Client: What chemical problem does a binder face on the UPF0235 protein SAE02_22440 from Alphaproteobacteria?

Consultant: The site is made of strands and loops that mix charged and nonpolar side chains. A binder has to cover the greasy parts without burying charges that lack a partner. All the structures and outcomes here come from computation, not experiment.

Client: The target sequence is: MPFKPVADGVRIAVRLTPKASRNAIAGIASSGQGETVLKVMVTAVPEAGKANEALIKLLAKEWGIAKSSISLVAGATDRNKIVHVAGDAADLMARLSHGGVIRTDT

My starting nanobody is: QVQLVESGGGLVQAGGSLRLSCAASERISRFVDMGWFRQAPGKEREFVAAIVLALGYTDYADSVKGRFTISRDNNKNTISLQMNSLKPEDTAVYYCAAAKEDVFFYRASWFDHWGQGTQVTVSS

The predicted pose of the binder on its target:
């Protein structure tokens, strides 16, 4: 699972594809060794932090949370990133699972 | 210096159970993540189970889900691994590991402190 609860929120493993045809959460993929990542596409270019800004904007929109609660904690210049979402870990884990990133009917 | 000491390993028949314990030389509340890894002869060390100590959140390798349970005991300053329905492929040296910062991927290189290991052997 690409989500991990921490004391002050949730950490998310993200593989970001910049210069994509659309802004979208593309699903969950295996990164090998039992690890998973959330695949995300943004139309923004990978320059001057634009793709990172688009990623945060997209996640905030898709999850219904404030952009200010989302930050990068690793991988600012790498397509493989760790994102932090600040908040109550239990509430965020429930919201992220229910909000279409992890489908209970699959 | 942080010391982690595993116990509870041994020889067991397939289908049997064992409970491993890991005692820490400092309070486990000083760690963010603790977990168990294992290494069979000729194989790389692989993830088994982890717990986020502040939250009690647990995660498991697919090969052990439903059979193994990681737990913590703050009073005894330990984590434990209850291993049920053991199979010959569970035979390995089991290592306790701890990290003082968040680990995100359960790879051995993300953990800072390690025990010396305890042998688990499951006979057919």
């Amino acid at each position: 699972m690409p989500f991990k609860p921490v004391a002050d929120g949730v950490r998310i493993a993200v593989r970001l594809t910049p210069k994509a045809s659309r802004n979208a959460i593309a699903g969950i993929a295996s990164s090998g060794q039992g690890e998973t990542v959330l695949k995300v596409m943004v139309t923004a270019v990978p320059e001057a932090g634009k793709a990172n800004e688009a990623l945060i904007k997209l996640l905030a929109k898709e999850w219904g949370i404030a952009k200010s609660s989302i930050s990068l904690v690793a991988g600012a210049t790498d397509r493989n990133k760790i994102v932090h979402v600040a908040g109550d870990a239990a509430d965020l884990m429930a919201r992220l699972s229910h909000g279409g990133v992890i489908r209970t009917d699959t | 210096q942080v010391q982690l000491v595993e116990s509870g390993g041994g020889l067991v028949q397939a289908g049997g159970s064992l409970r491993l314990s890991c005692a820490a030389s400092e309070r486990i509340s000083r760690f963010v993540d603790m977990g168990w890894f294992r290494q069979a002869p000729g194989k790389e060390r692989e993830f088994v189970a982890a717990i986020v100590l502040a939250l009690g959140y647990t995660d498991y390798a697919d090969s052990v889900k439903g059979r193994f349970t990681i737990s913590r005991d703050n009073n005894k300053n330990t984590i434990s691994l209850q291993m049920n329905s053991l199979k010959p492929e569970d035979t390995a040296v089991y290592y306790c590991a701890a990290a003082k910062e968040d680990v995100f991927f359960y790879r051995a290189s993300w953990f800072d402190h390690w025990g010396q290991g305890t042998q688990v052997t499951v006979s057919s």

Numbering is sequential along each chain, not by an antibody scheme. The first step is Tyr106Glu, in the binder's CDR3 loop. I need something at least as good as the parent, the best design so far. Is this predicted to clear that bar?

Consultant: The starting design has no reliable placement on the target, so Tyr106 has no assignable contacts. No, the variant falls short. It cannot be placed either, which leaves the loss unexplained.

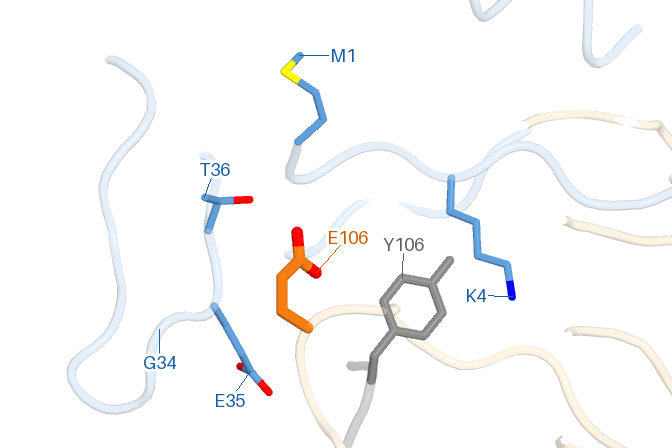
Tyr106Glu is shown with target Met1, Lys4, Gly34, Glu35 and Thr36, with the old side chain gray, the new one orange and target residues blue. Here and below, any dashes link polar atoms that lie close in one sampled model; a bond that most other predictions lack is treated as absent in the text.

Client: Is Phe104Asp, also in CDR3, predicted to improve on the parent?

Consultant: The partners of Phe104 are equally uncertain. No, it is a step backward. A ring gives way to a small acid, but without a dependable pose I cannot point to a lost contact.

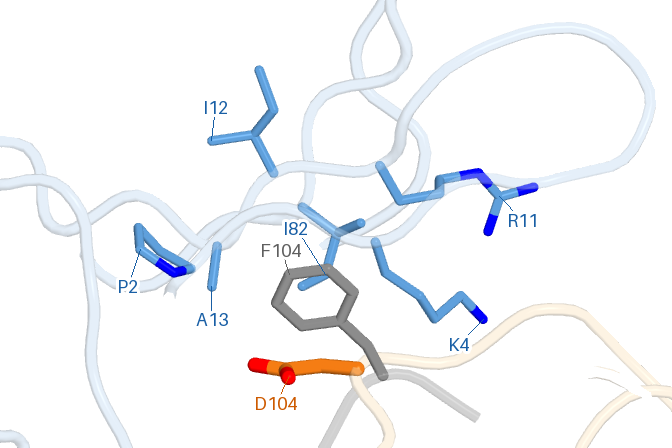
Phe104Asp is shown with target Lys4, Arg11, Ala13 and Ile82.

Client: Back at Tyr106, whose contacts are unknown, is Tyr106Trp expected to bind worse than the parent?

Consultant: No, it is predicted to bind better, and it becomes the parent. The complex now has a defined pose, with Trp106 against target Lys4. The larger ring probably offers more surface to the lysine's hydrocarbon stem than tyrosine or glutamate can.

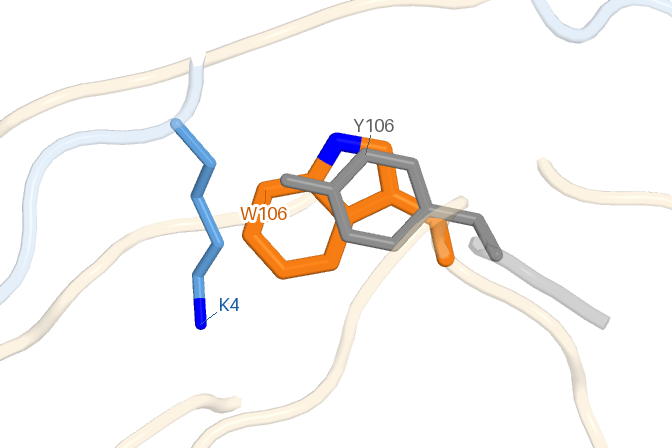
Tyr106Trp is shown with target Lys4.

Client: Next door, Arg107 rests against target Glu35 and forms a salt bridge with it. Does Arg107Val at least match the parent?

Consultant: No, it is predicted to fall short, and the pose becomes uncertain. Valine has neither the reach nor the charge for that pairing, which may help to position this parent.

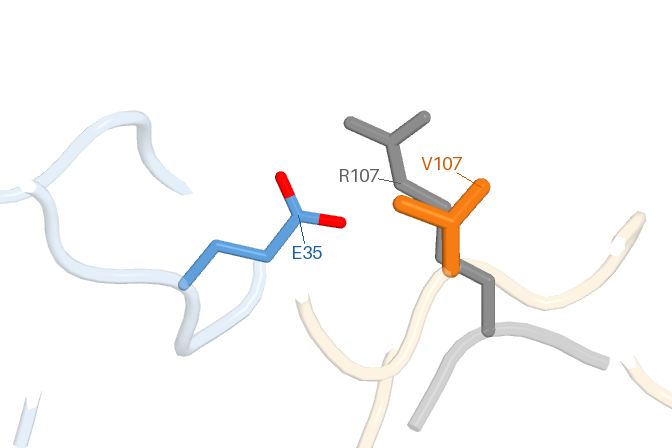
Arg107Val is shown with target Glu35.

Client: Asp102 in CDR3 makes a salt bridge to target Lys4 and touches target Val6. Would Asp102Glu be an improvement?

Consultant: No, the prediction is a setback, with no trustworthy pose. The charge is unchanged, so I infer that the extra methylene puts the carboxylate in a less useful place.

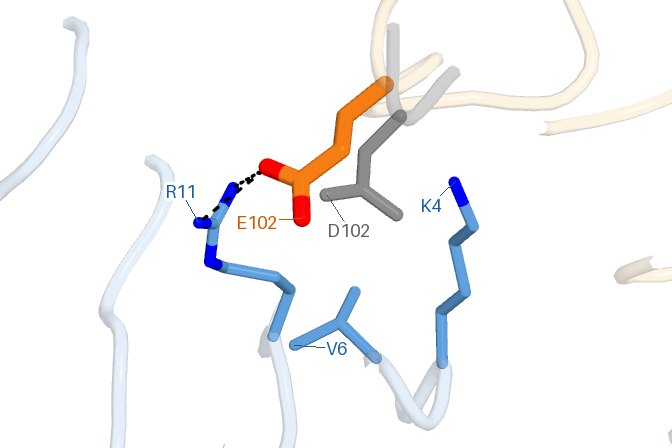
Asp102Glu is shown with target Lys4, Val6 and Arg11.

Client: Asp33 in CDR1 also forms a salt bridge with target Lys4. Is Asp33Ser worse than the parent?

Consultant: Yes, its predicted binding is far worse, and the nanobody has no settled placement. Serine can hydrogen bond but cannot balance a charge, which probably matters when a lysine is partly shielded from water.

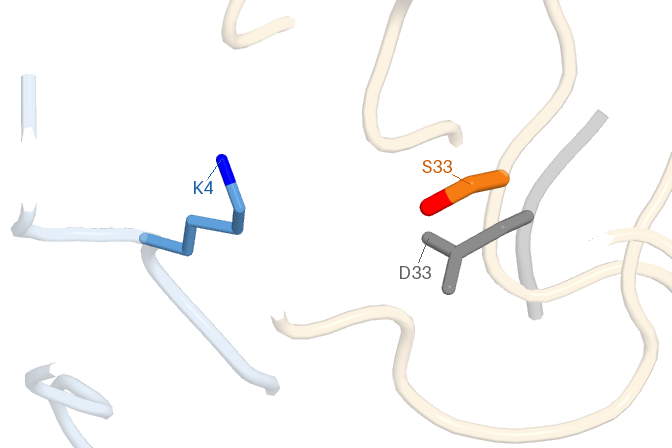
Asp33Ser is shown with target Lys4.

Client: In this parent, Phe104 lies against target Ala13 and Ile82. Does Phe104Trp meet my bar?

Consultant: No, it comes out below the parent in the predictions and lacks a reliable pose. The bulkier indole may fit poorly on these strand residues, even though tryptophan helps at binder position 106.

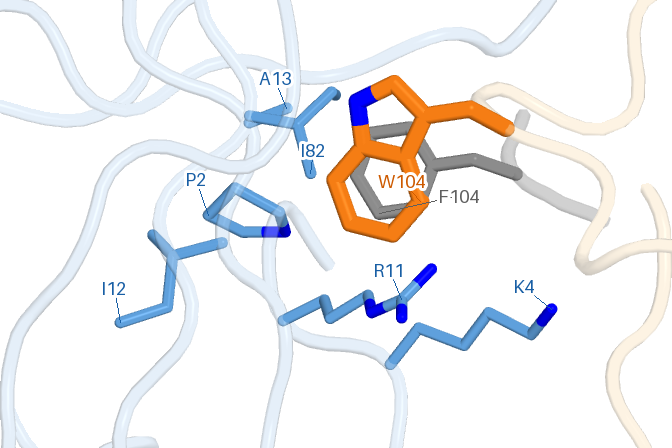
Phe104Trp is shown with target Lys4, Arg11, Ala13 and Ile82.

Client: In CDR2, Ala54 has no consistent target contact, while Leu55 touches target Pro5 and Val6. Are Ala54Arg and Leu55Phe together predicted to be an improvement?

Consultant: Yes, a large one, and both join Trp106 in the parent. Arg54 meets target Ala7, while Phe55 keeps leucine's partners and adds target Ala7 and Ala89. Elsewhere, framework Glu44 hydrogen bonds to target Gln33, binder Phe47 pairs with that glutamine backbone to backbone, and binder Tyr57 bonds to the backbone of target Phe3. Binder Phe105 loses contact with target Glu35.

Fuller coverage of a nonpolar patch may seat the whole nanobody better, but neither substitution can take the credit alone.

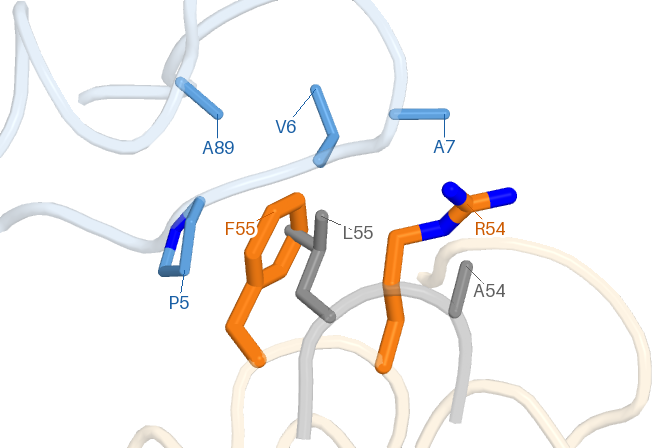
Ala54Arg and Leu55Phe are shown with target Pro5, Val6, Ala7 and Ala89.

Client: Val52 in CDR2 sits against target Lys4 and Pro5. Does Val52Ile weaken predicted binding?

Consultant: Yes, greatly, and no convincing pose remains. Isoleucine adds just one carbon, which suggests that there is very little spare room here.

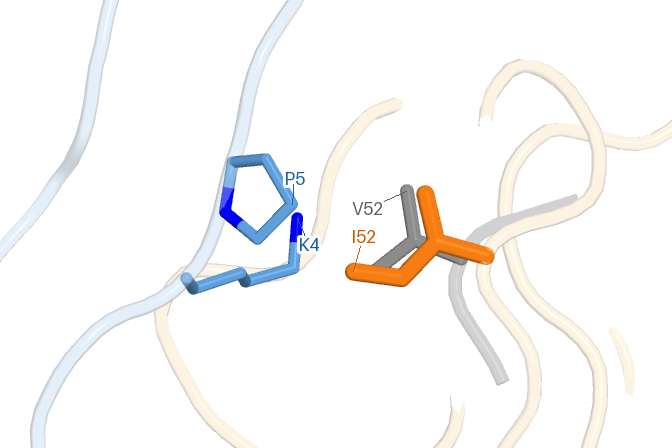
Val52Ile is shown with target Lys4 and Pro5.

Client: Asp102 now touches target Val6 and makes a backbone hydrogen bond to target Arg11. Is Asp102Ile at least as good as the parent?

Consultant: No, it is predicted to fall far short, with no dependable placement. A branched, greasy side chain may distort the loop, and it removes a negative charge near the target's basic residues.

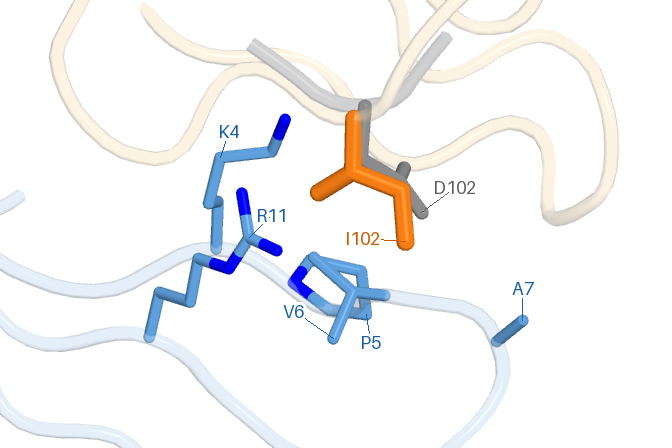
Asp102Ile, laid onto the parent's pose, is shown with target Lys4, Val6 and Arg11.

Client: Phe104 now contacts target Arg11 and Ala74, and Arg107 still pairs with target Glu35. Would Phe104Ile with Arg107Tyr be an advance?

Consultant: No, the computed result is a step backward. Ile104 touches target Ile82 instead, and Tyr107 lies against Glu35 with no salt bridge. Losing the ring at 104, the charge at 107 or both could be responsible.

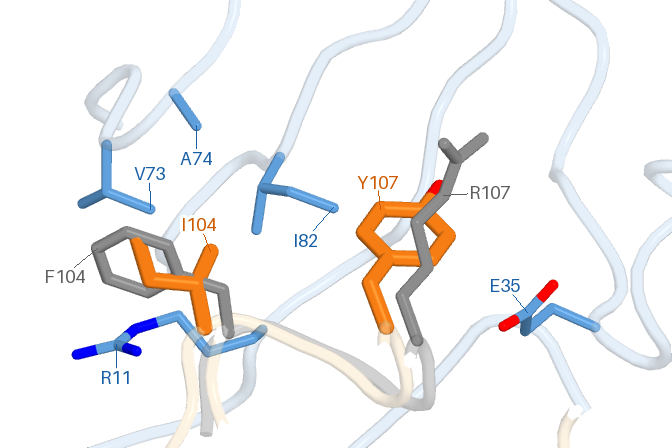
Phe104Ile and Arg107Tyr are shown with target Arg11, Glu35, Ala74 and Ile82.

Client: Val103 in CDR3 uses its backbone to hydrogen bond with target Lys4 and Arg11. Is Val103Pro worse than the parent?

Consultant: No, it is predicted to be better and is carried forward. Pro103 only grazes Lys4, but binder Asp102 gains a salt bridge to Arg11, and binder Trp110 reaches target Ile82. In exchange, Asp102 leaves target Val6, and binder Arg107 loses its packing and salt bridge with target Glu35. Proline restricts the backbone, so it may hold the loop in a shape that serves its neighbors.

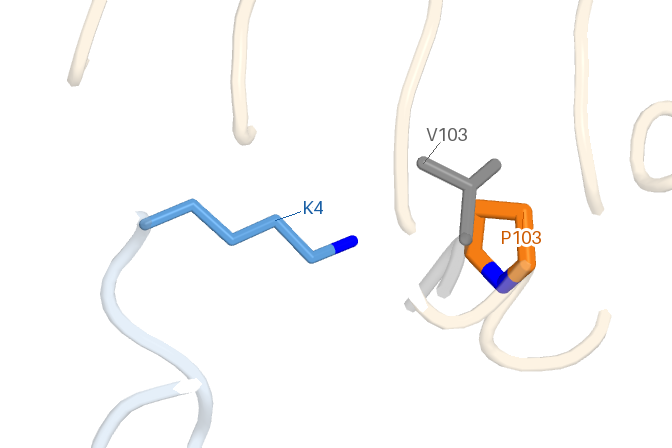
Val103Pro is shown with target Lys4.

Client: Asp33 pairs with the charge of target Lys4, and Val52 touches the same residue. Does Asp33Lys with Val52Tyr hold level with this parent?

Consultant: No, it is predicted to land far below, without a credible pose. Charge repulsion at 33 and crowding at 52 are both plausible, and this step cannot separate them.

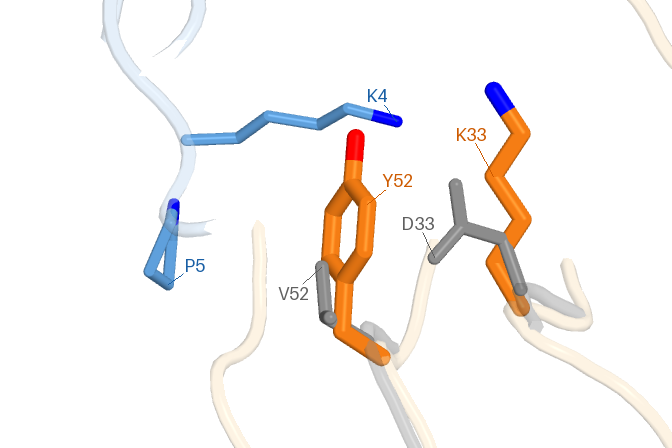
Asp33Lys and Val52Tyr, laid onto the parent's pose, are shown with target Lys4 and Pro5.

Client: At those same two neighbors of target Lys4, is Asp33Glu with Val52Ile predicted to be an improvement?

Consultant: No, it is a large step backward. Glu33 keeps the salt bridge and lies along Lys4, while Ile52 touches target Lys4 and Pro5. However, the pose shifts. Binder Asp102 and Pro103 gain contacts, but Phe55 loses target Ala7, and Tyr57 loses both its bond to target Phe3 and its contact with Lys4.

The longer side chains may push CDR2 out of place. Val52Ile is already very damaging alone in an earlier parent, so the share due to Glu33 is unclear.

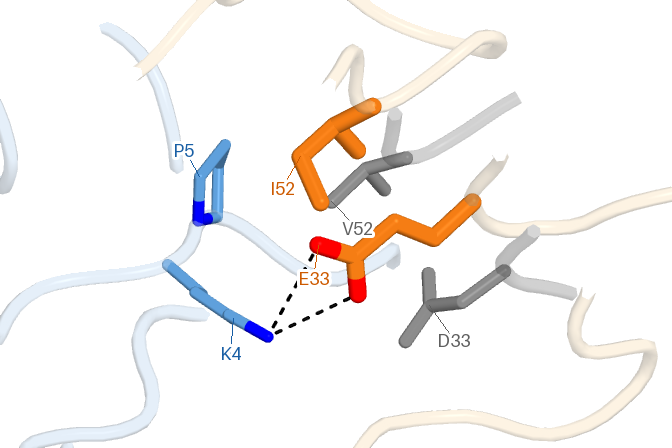
Asp33Glu and Val52Ile are shown with target Lys4 and Pro5.

Client: Phe55 covers target Pro5, Val6, Ala7 and Ala89, and Asp102 bridges target Lys4 and Arg11. Is Phe55Tyr with Asp102Asn worse than the parent?

Consultant: Yes, modelled binding is far worse. Tyr55 hydrogen bonds to the backbone of Val6, but both it and binder Arg54 lose Ala7. Asn102 touches Val6 and makes neither salt bridge, while binder Arg107 regains its bridge to target Glu35. Neutralizing the acid is a plausible cause, though the added hydroxyl may also disturb CDR2.

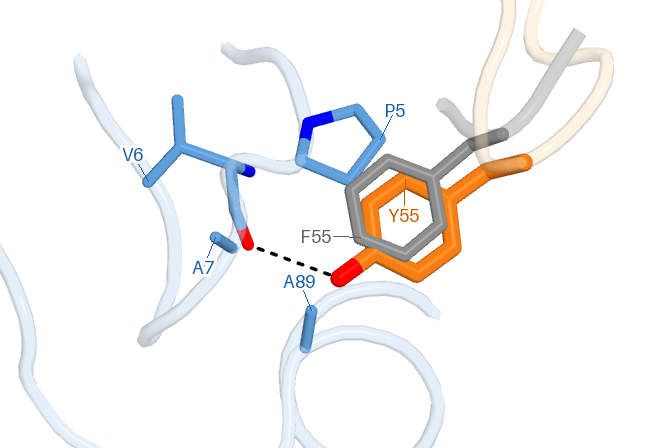
Phe55Tyr is shown with target Pro5, Val6, Ala7 and Ala89.

Client: Phe105 in CDR3 nestles among target Pro2, Phe3, Lys4, Arg11, Ile12, Ala13 and Ile82. Does Phe105Ile clear the bar set by the parent?

Consultant: No, it is predicted to miss by a wide margin. Ile105 keeps only Ala13 and Ile82. Binder Pro103 gains a backbone bond to Lys4, and Arg107 trades its backbone bond to target Glu35 for a salt bridge, while framework Asp62 loses its bond to target Ser30. Being hydrophobic seems insufficient here, where the broad ring probably fills space that isoleucine cannot.

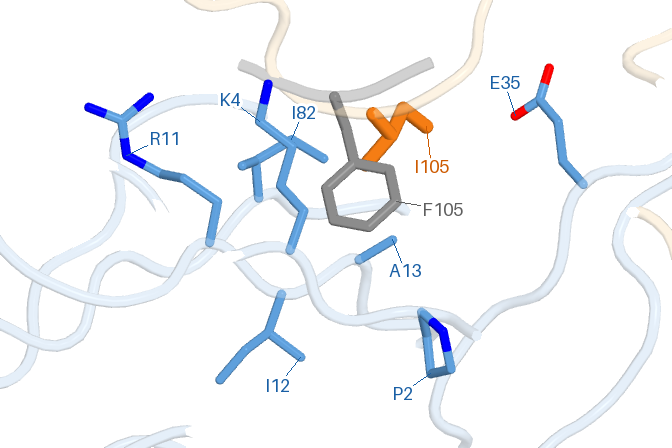
Phe105Ile is shown with target Pro2, Lys4, Arg11, Ile12, Ala13 and Ile82.

Client: Phe104 now rests on target Val73, Ala74 and Ile82. In this setting, is Phe104Asp predicted to be an improvement?

Consultant: No, it loses ground. Asp104 retains only Ile82. Binder Asp102 and Pro103 pick up contacts with target Val6 and Lys4 respectively, but the salt bridge to target Arg11 and the hydrogen bonds to target Ser30 and Glu35 disappear. A carboxylate probably gives up water for little return on this nonpolar patch.

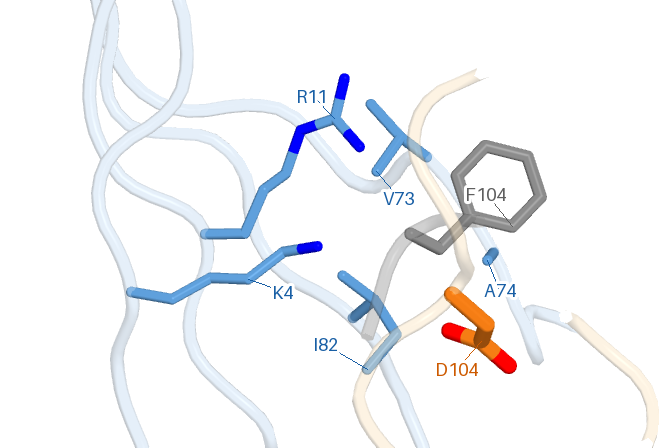
Phe104Asp is shown with target Arg11, Val73, Ala74 and Ile82.

Client: Which design is best overall?

Consultant: The one carrying Ala54Arg, Leu55Phe, Val103Pro and Tyr106Trp. It is predicted to bind far better than the start, and its interface is modelled with confidence.

Its sequence is: QVQLVESGGGLVQAGGSLRLSCAASERISRFVDMGWFRQAPGKEREFVAAIVLRFGYTDYADSVKGRFTISRDNNKNTISLQMNSLKPEDTAVYYCAAAKEDPFFWRASWFDHWGQGTQVTVSS

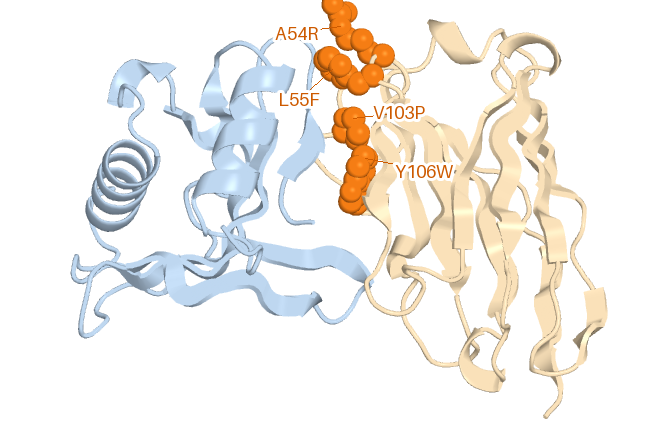
The final complex is shown with the target pale blue, the binder pale orange and the side chains that differ from the start as orange spheres.

Client: So what does this target want from a binder?

Consultant: The predictions favor surrounding target Lys4 with short acids for its charge and nonpolar groups for its stem. Binder Asp33 and Asp102 supply the acids, with Asp102 also pairing with target Arg11, while compact Val52 and broad Trp106 supply the packing.

They also favor phenylalanine at binder positions 104 and 105, over the strands around target Ala13 and Ile82, and proline at 103, apparently for loop shape. In CDR2, Arg54 and Phe55 as a pair cover the target from Pro5 to Ala7. Hydrogen bonds from binder Tyr57 and Asp59 to the target's backbone, and from the framework to target Ser30 and Gln33, extend the interface, though no step tests those positions directly.

The predictions argue against removing either acid, lengthening Asp102, enlarging Val52, or exchanging the phenyl rings at 104 and 105 for the alternatives tried. Near target Lys4, even one added carbon can be costly.